Researcher: The surface this nanobody covers combines a helix face and an exposed strand on a tautomerase family protein from Lysobacter.

The target sequence is MAILTIDMRSGRTNEQKRRFAAAILDAVNRATGEPRENVHLIIHENPGINLVENGQHLPEIAKPVHEQ

The starting nanobody is QVQLVETGGGLVQAGGSLRLSCAASGRTDGILFMAWFRQAPGTEREFVALIFRDGVRAYADSVKGRFVISRDNDKNMAYLQMNSLKSEDTAIYYCGADADDSDDDDDEPKFKFYWGQGTQVTVSS

This is the structural model for those sequences.
């Protein structure tokens, strides 16, 4: 059994999150043969300001045009 | 069609840090994500971390909080910053990339996973 954590900025839709999770499950399956049902994913969302990369706080995700 | 080259492996004391780099070349425009896997002697290759082009990251629970994956999209580079290293982290670390390799003749989308040759990381206690 494998436990993976997805770290992403807050603001993505449920559909986007489903697509990221599916892509990761597919990749782990292709790379290791681990059945998808044996991989547990946890999504951690944080606003961009909470995340620092290369010495810089990340920007916030812009809202989708449809919702605006 | 994608080539991956890892650098940065070596010997380090427990509690120390290393930074691995992976350079992608070839047809890099189709890369969906870059990833790190590792394999210790007598074990199966295990997932460590991955990062999508847009910055979404995933980590195995065993490295979360200690390892940070990042990327430079313009240079097609991925980096793995490994902190608070433990002897259990000793392994060959492989860079991987998942890329869309479909062409018009295929009935289905074709994703292909590319591997580097690996770099040894040894953590002494």
């Amino acid at each position: 059994m494998a436990i993976l954590t997805i770290d992403m900025r807050s603001g993505r839709t449920n559909e986007q999150k489903r697509r990221f999770a599916a892509a990761i499950l597919d990749a782990v399956n292709r790379a290791t043969g681990e059945p998808r049902e044996n991989v547990h994913l946890i999504i951690h969302e944080n606003p961009g300001i909470n995340l620092v990369e290369n010495g810089q706080h990340l920007p916030e995700i812009a809202k989708p045009v449809h919702e605006q | 069609q994608v080539q991956l080259v890892e650098t940065g492996g070596g010997l380090v004391q427990a509690g120390g840090s290393l930074r691995l780099s992976c350079a992608a070349s070839g047809r890099t425009d189709g890369i969906l994500f870059m990833a790190w896997f590792r394999q210790a002697p007598g074990t199966e290759r295990e997932f460590v971390a991955l990062i999508f082009r847009d910055g979404v990251r995933a980590y195995a629970d065993s490295v979360k909080g200690r390892f940070v994956i990042s990327r430079d999209n313009d240079k097609n580079m991925a980096y793995l910053q490994m902190n608070s290293l433990k002897s259990e982290d000793t392994a060959i670390y492989y860079c991987g990339a998942d890329a869309d390799d479909s062409d018009d003749d295929d009935d289905e989308p074709k994703f292909k996973f590319y591997w580097g040759q690996g770099t040894q990381v040894t953590v002494s206690s």

How do they meet?

Modeller: All structures and outcomes here are a model's predictions, not measurements. Numbering is sequential along each chain, not an antibody scheme. The binder's Phe33, Phe37, Leu50, Phe52 and Trp115 cover the target helix from Phe20 to Thr32. Binder Arg57, Tyr59 and Asp61 form backbone hydrogen bonds along the target strand, while binder Asp54 and Asp98 pair with target Arg12 and Arg30, respectively.

Researcher: With that as the parent sequence, what do D54A and A58R do in CDR2?

Modeller: Computed binding goes down, and the mutant has no reliable placement. Ala54 cannot keep the salt bridge to target Arg12, and arginine may crowd the spot where Ala58 meets target Ile6. Either could be responsible.

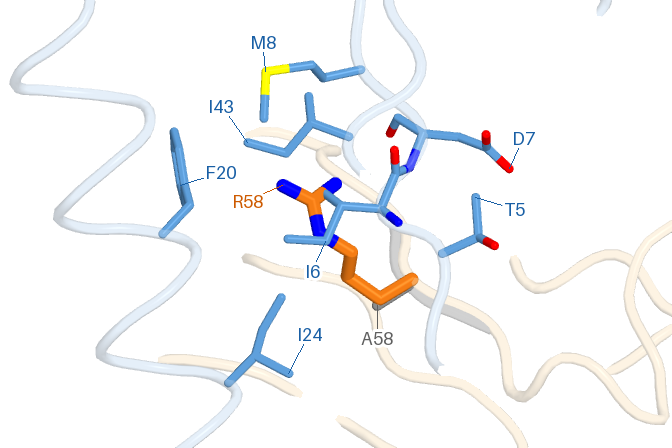
A58R overlaid on the parent's pose near target Ile6, Phe20 and Ile24, with the old side chain gray, the new one orange and target residues blue. The close-ups each come from a single predicted structure, whose polar contacts are dashed; a bond that most other predictions lack is treated as absent in the text.

Researcher: What about F113V in CDR3?

Modeller: Predicted affinity is essentially unchanged. Phe113 has no consistent partner and valine only grazes target Arg30, so little seems at stake. The parent sequence stays.

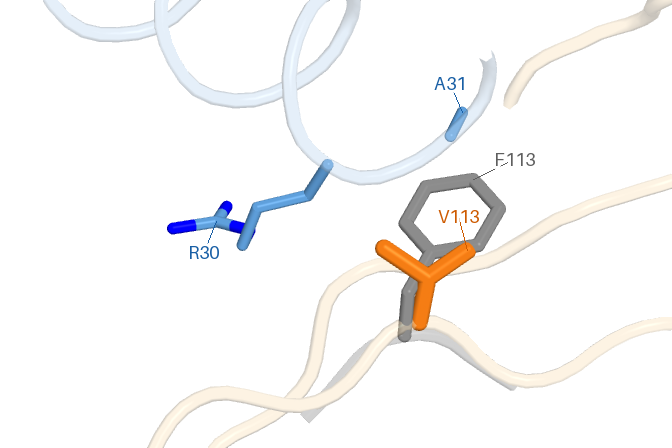
F113V beside target Arg30 and Ala31.

Researcher: And D98M, also in CDR3?

Modeller: It is predicted to impair binding, leaving the pose uncertain. Methionine cannot replace the salt bridge to target Arg30, which suggests that the charge matters.

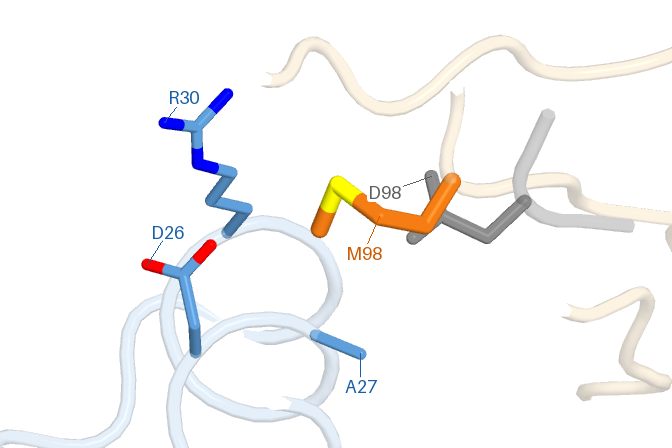
D98M near target Asp26, Ala27 and Arg30.

Researcher: How do F52Y and F113Y fare together?

Modeller: This mutant is less likely to bind, by the model, and finds no convincing pose. Phe52 lies against target Phe20, Ala23 and Ile24, a nonpolar patch that may resist a hydroxyl. Phe113 has no regular contact to lose, though its edit could contribute.

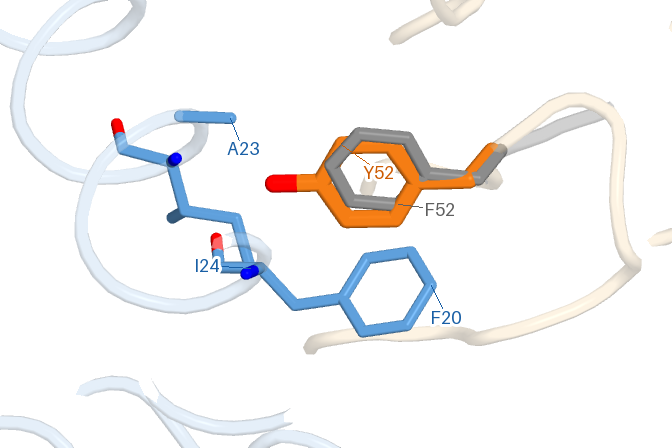
F52Y overlaid on the parent's pose beside target Phe20, Ala23 and Ile24.

Researcher: What happens with G55D in CDR2?

Modeller: Computed binding goes up sharply. Glycine has no lasting contact, whereas aspartate rests against target Arg9, hydrogen-bonds to its backbone and forms salt bridges with both Arg9 and Arg12. Acid appears to suit this basic patch, and the mutant becomes the parent sequence.

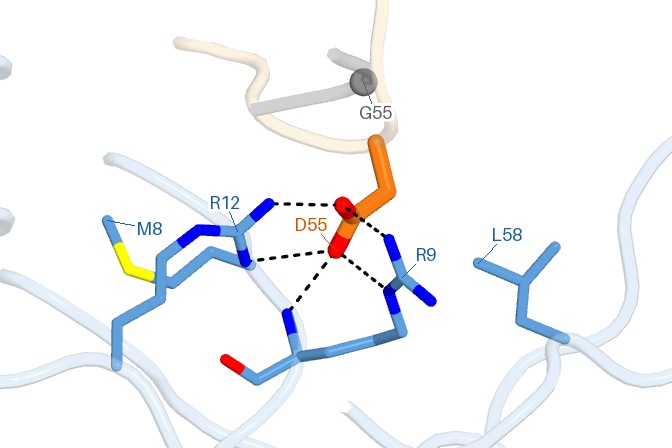
G55D with target Met8, Arg9 and Arg12.

Researcher: How about L50F, D54Q, D98Y and F111D?

Modeller: Predicted affinity decreases greatly, and the model cannot place the binder confidently. The acids pairing with target Arg12 and Arg30 both go, a ring replaces Leu50 against target Ile24, and Phe111, which brushes Arg30, turns acidic. The lost salt bridges are plausible causes, but the edits cannot be separated.

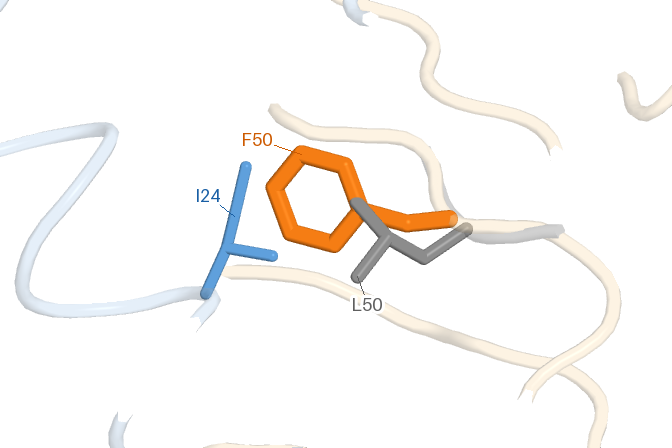
L50F beside target Ile24.

Researcher: What do V56I and D98L give?

Modeller: A large drop in computed binding. Ile56 keeps valine's contacts with target Met8 and Phe20 and adds Arg12, while Leu98 merely skims target Arg30. Given D98M, the missing salt bridge is the likelier cause.

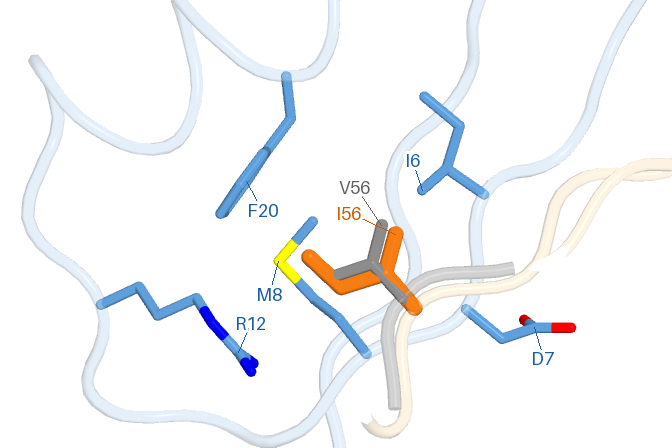
V56I among target Met8, Arg12 and Phe20.

Researcher: And L50K with D98W?

Modeller: The pair is predicted to impair binding severely, with no dependable pose. Lysine brings charge to a nonpolar contact with target Ile24, and tryptophan removes the acid facing target Arg30. Both could hurt.

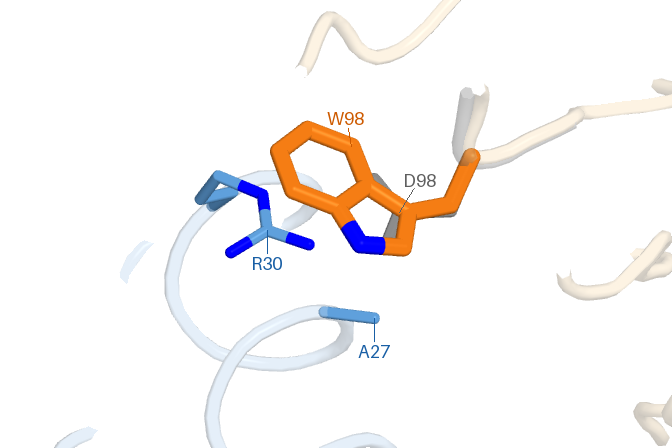
D98W overlaid on the parent's pose near target Ala27 and Arg30.

Researcher: What about L32Y in CDR1 with D98E?

Modeller: Predicted affinity increases. Tyr32 settles against target Ala23, which leucine hardly reaches, and Glu98 preserves the salt bridge to target Arg30. The added packing may help, though neither edit is isolated. Both enter the parent sequence.

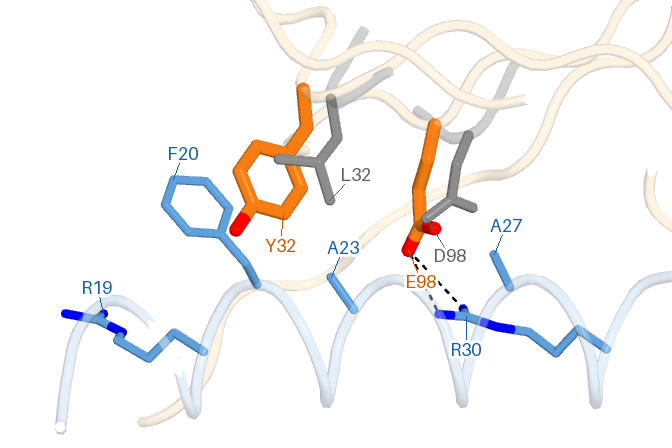
D98E and L32Y near target Ala23, Ala27 and Arg30.

Researcher: What follows from Y32L with F52Y?

Modeller: Computed binding goes down. Leu32 loses target Ala23, and Tyr52 keeps target Phe20 but gives up Ala23 and Ile24. The hydroxyl again looks ill suited, although the reversion may share the cost.

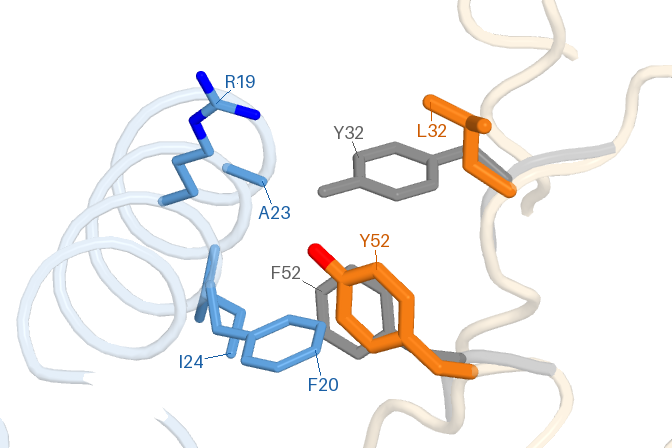
F52Y and Y32L beside target Phe20, Ala23 and Ile24.

Researcher: And Y32L, F33L, E98D and K112Y together?

Modeller: This mutant is more likely to bind, by the model. Leu32 only brushes target Ala23, and Leu33 keeps the ring's contact with target Ala27. Asp98 retains the Arg30 salt bridge and also meets Ala27. Tyr112 grazes Arg30, where lysine has no regular contact.

Binder Phe111 and Phe113 now lean on target Arg30 and Ala31, respectively, though binder Phe47 loses target Val28. CDR3 may fit the helix better, but no single edit earns the credit. All four are carried into the parent sequence.

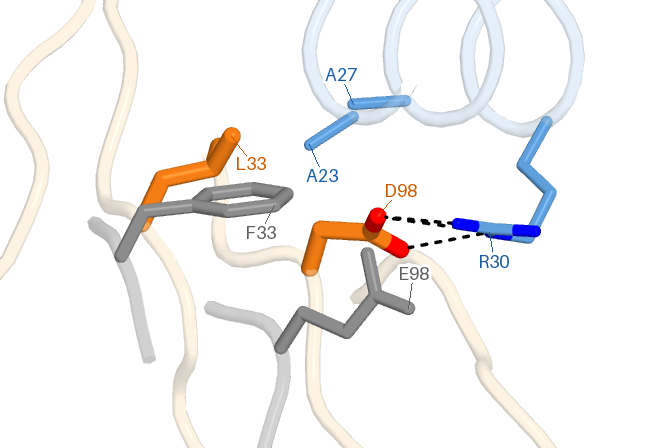
F33L and E98D near target Ala23, Ala27 and Arg30.

Researcher: What does D54Y do alone?

Modeller: Predicted affinity decreases. Tyrosine loses aspartate's salt bridge to target Arg12 and its contact with Phe20. Binder Leu33 replaces Leu50 against target Ile24 and binder Arg53 reaches Phe20, but Tyr59 and Asp61 lose their backbone bonds to the target strand. The acid may help hold this region in place.

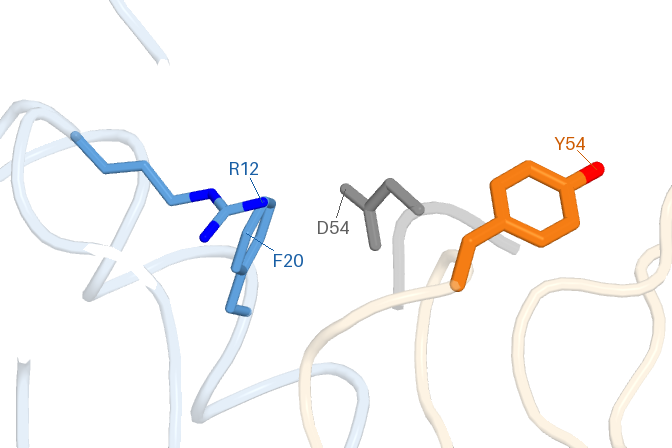
D54Y near target Arg12 and Phe20.

Researcher: How do D55G, D98Q, Y112N and F113L fare?

Modeller: Computed binding falls steeply. Gln98 hydrogen-bonds to target Asp26 instead of pairing with Arg30, Asn112 loses a faint Arg30 contact, and binder Leu33 leaves target Ala27. Leu113 still covers Arg30 and Ala31.

Removing two acids probably matters, but the contacts do not explain any cost at position 55: in this parent, aspartate only skims target Asp7, as glycine does.

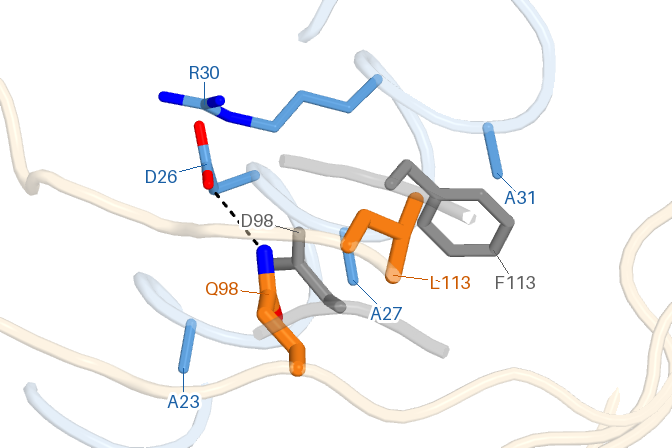
F113L and D98Q near target Asp26, Arg30 and Ala31.

Researcher: What about D55Y, A58H, Y59F and F111D?

Modeller: The mutant is far less likely to bind, by the model, and its placement is unresolved. Position 55 loses its charge, histidine may crowd target Ile6, and Asp111 removes a ring lying against target Arg30. Tyr59 bonds to target Thr5 through its backbone, which phenylalanine could also do. The cause remains open.

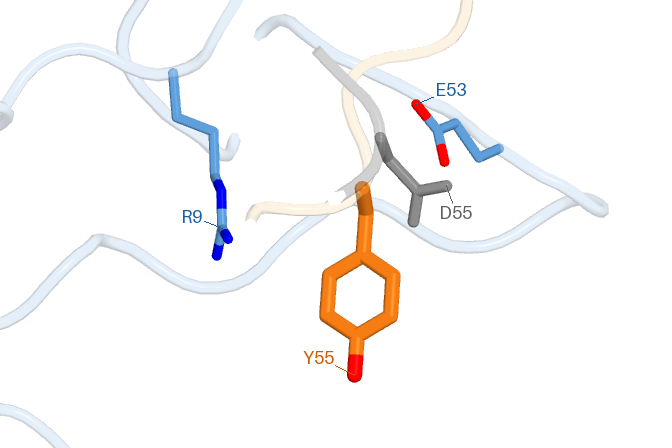
D55Y near target Arg9 and Glu53.

Researcher: And F52L alone?

Modeller: It is predicted to impair binding. Leucine keeps target Phe20 and Ala23 but misses Ile24. Binder Leu33 and Arg53 gain contacts with Ile24 and Phe20, respectively, yet the Asp54 salt bridge and Asp61 backbone bond disappear. Phenylalanine seems to fill this patch better than either leucine or tyrosine.

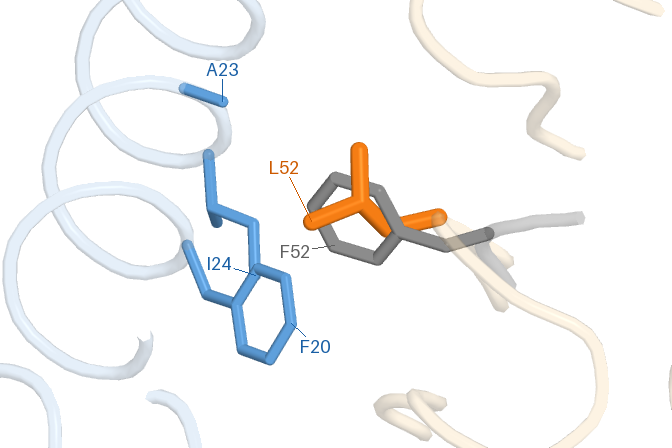
F52L beside target Phe20, Ala23 and Ile24.

Researcher: What do D54E and V56S do?

Modeller: Predicted affinity decreases markedly. Glu54 keeps the charge but loses the salt bridge, only brushing target Arg12 and Phe20. Ser56 trades valine's packing against target Met8 and Phe20 for glancing contacts. Both reach and nonpolar bulk may matter.

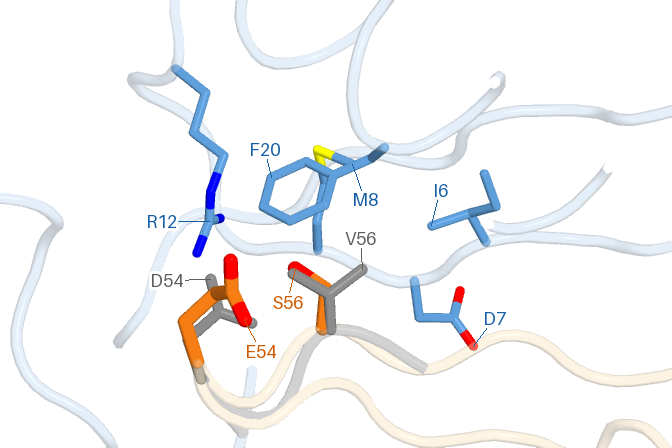
V56S and D54E near target Met8, Arg12 and Phe20.

Researcher: Which design comes out best overall?

Modeller: The one carrying F33L, G55D and K112Y, with a confidently modelled interface and far better predicted binding than the start.

Its sequence is QVQLVETGGGLVQAGGSLRLSCAASGRTDGILLMAWFRQAPGTEREFVALIFRDDVRAYADSVKGRFVISRDNDKNMAYLQMNSLKSEDTAIYYCGADADDSDDDDDEPKFYFYWGQGTQVTVSS

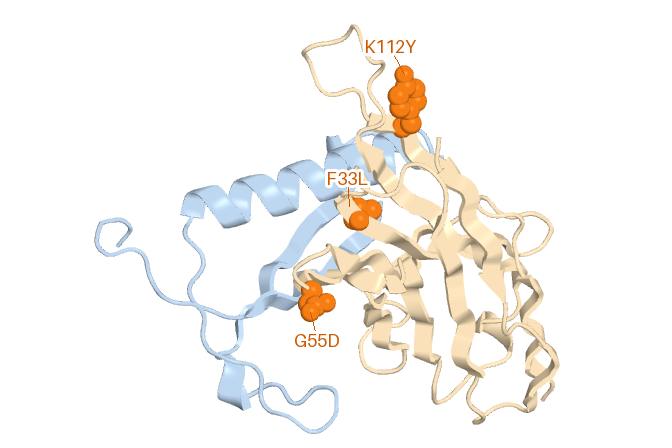
The final complex, with the target pale blue, the binder pale orange and side chains that differ from the start as orange spheres.

Researcher: So what does this target want from a binder?

Modeller: The predictions favor acids near its arginines: binder Asp54 for target Arg12, and aspartate or glutamate at binder position 98 for target Arg30. Asp55 gives the only isolated gain, although its salt bridges do not persist in the final model.

Along the target helix they favor nonpolar cover, with binder Phe52 over Phe20, Ala23 and Ile24, supported by binder Leu33, Phe37, Leu50, Val56, Phe111, Phe113 and Trp115. Binder Arg57, Tyr59 and Asp61 hold the target strand through their backbones.

They argue against neutralizing position 54 or 98 and against replacing Phe52 with leucine. Tyrosine at 52, bulk at 58, charge at 50 and serine at 56 also look unfavorable, though that evidence comes only from combined edits.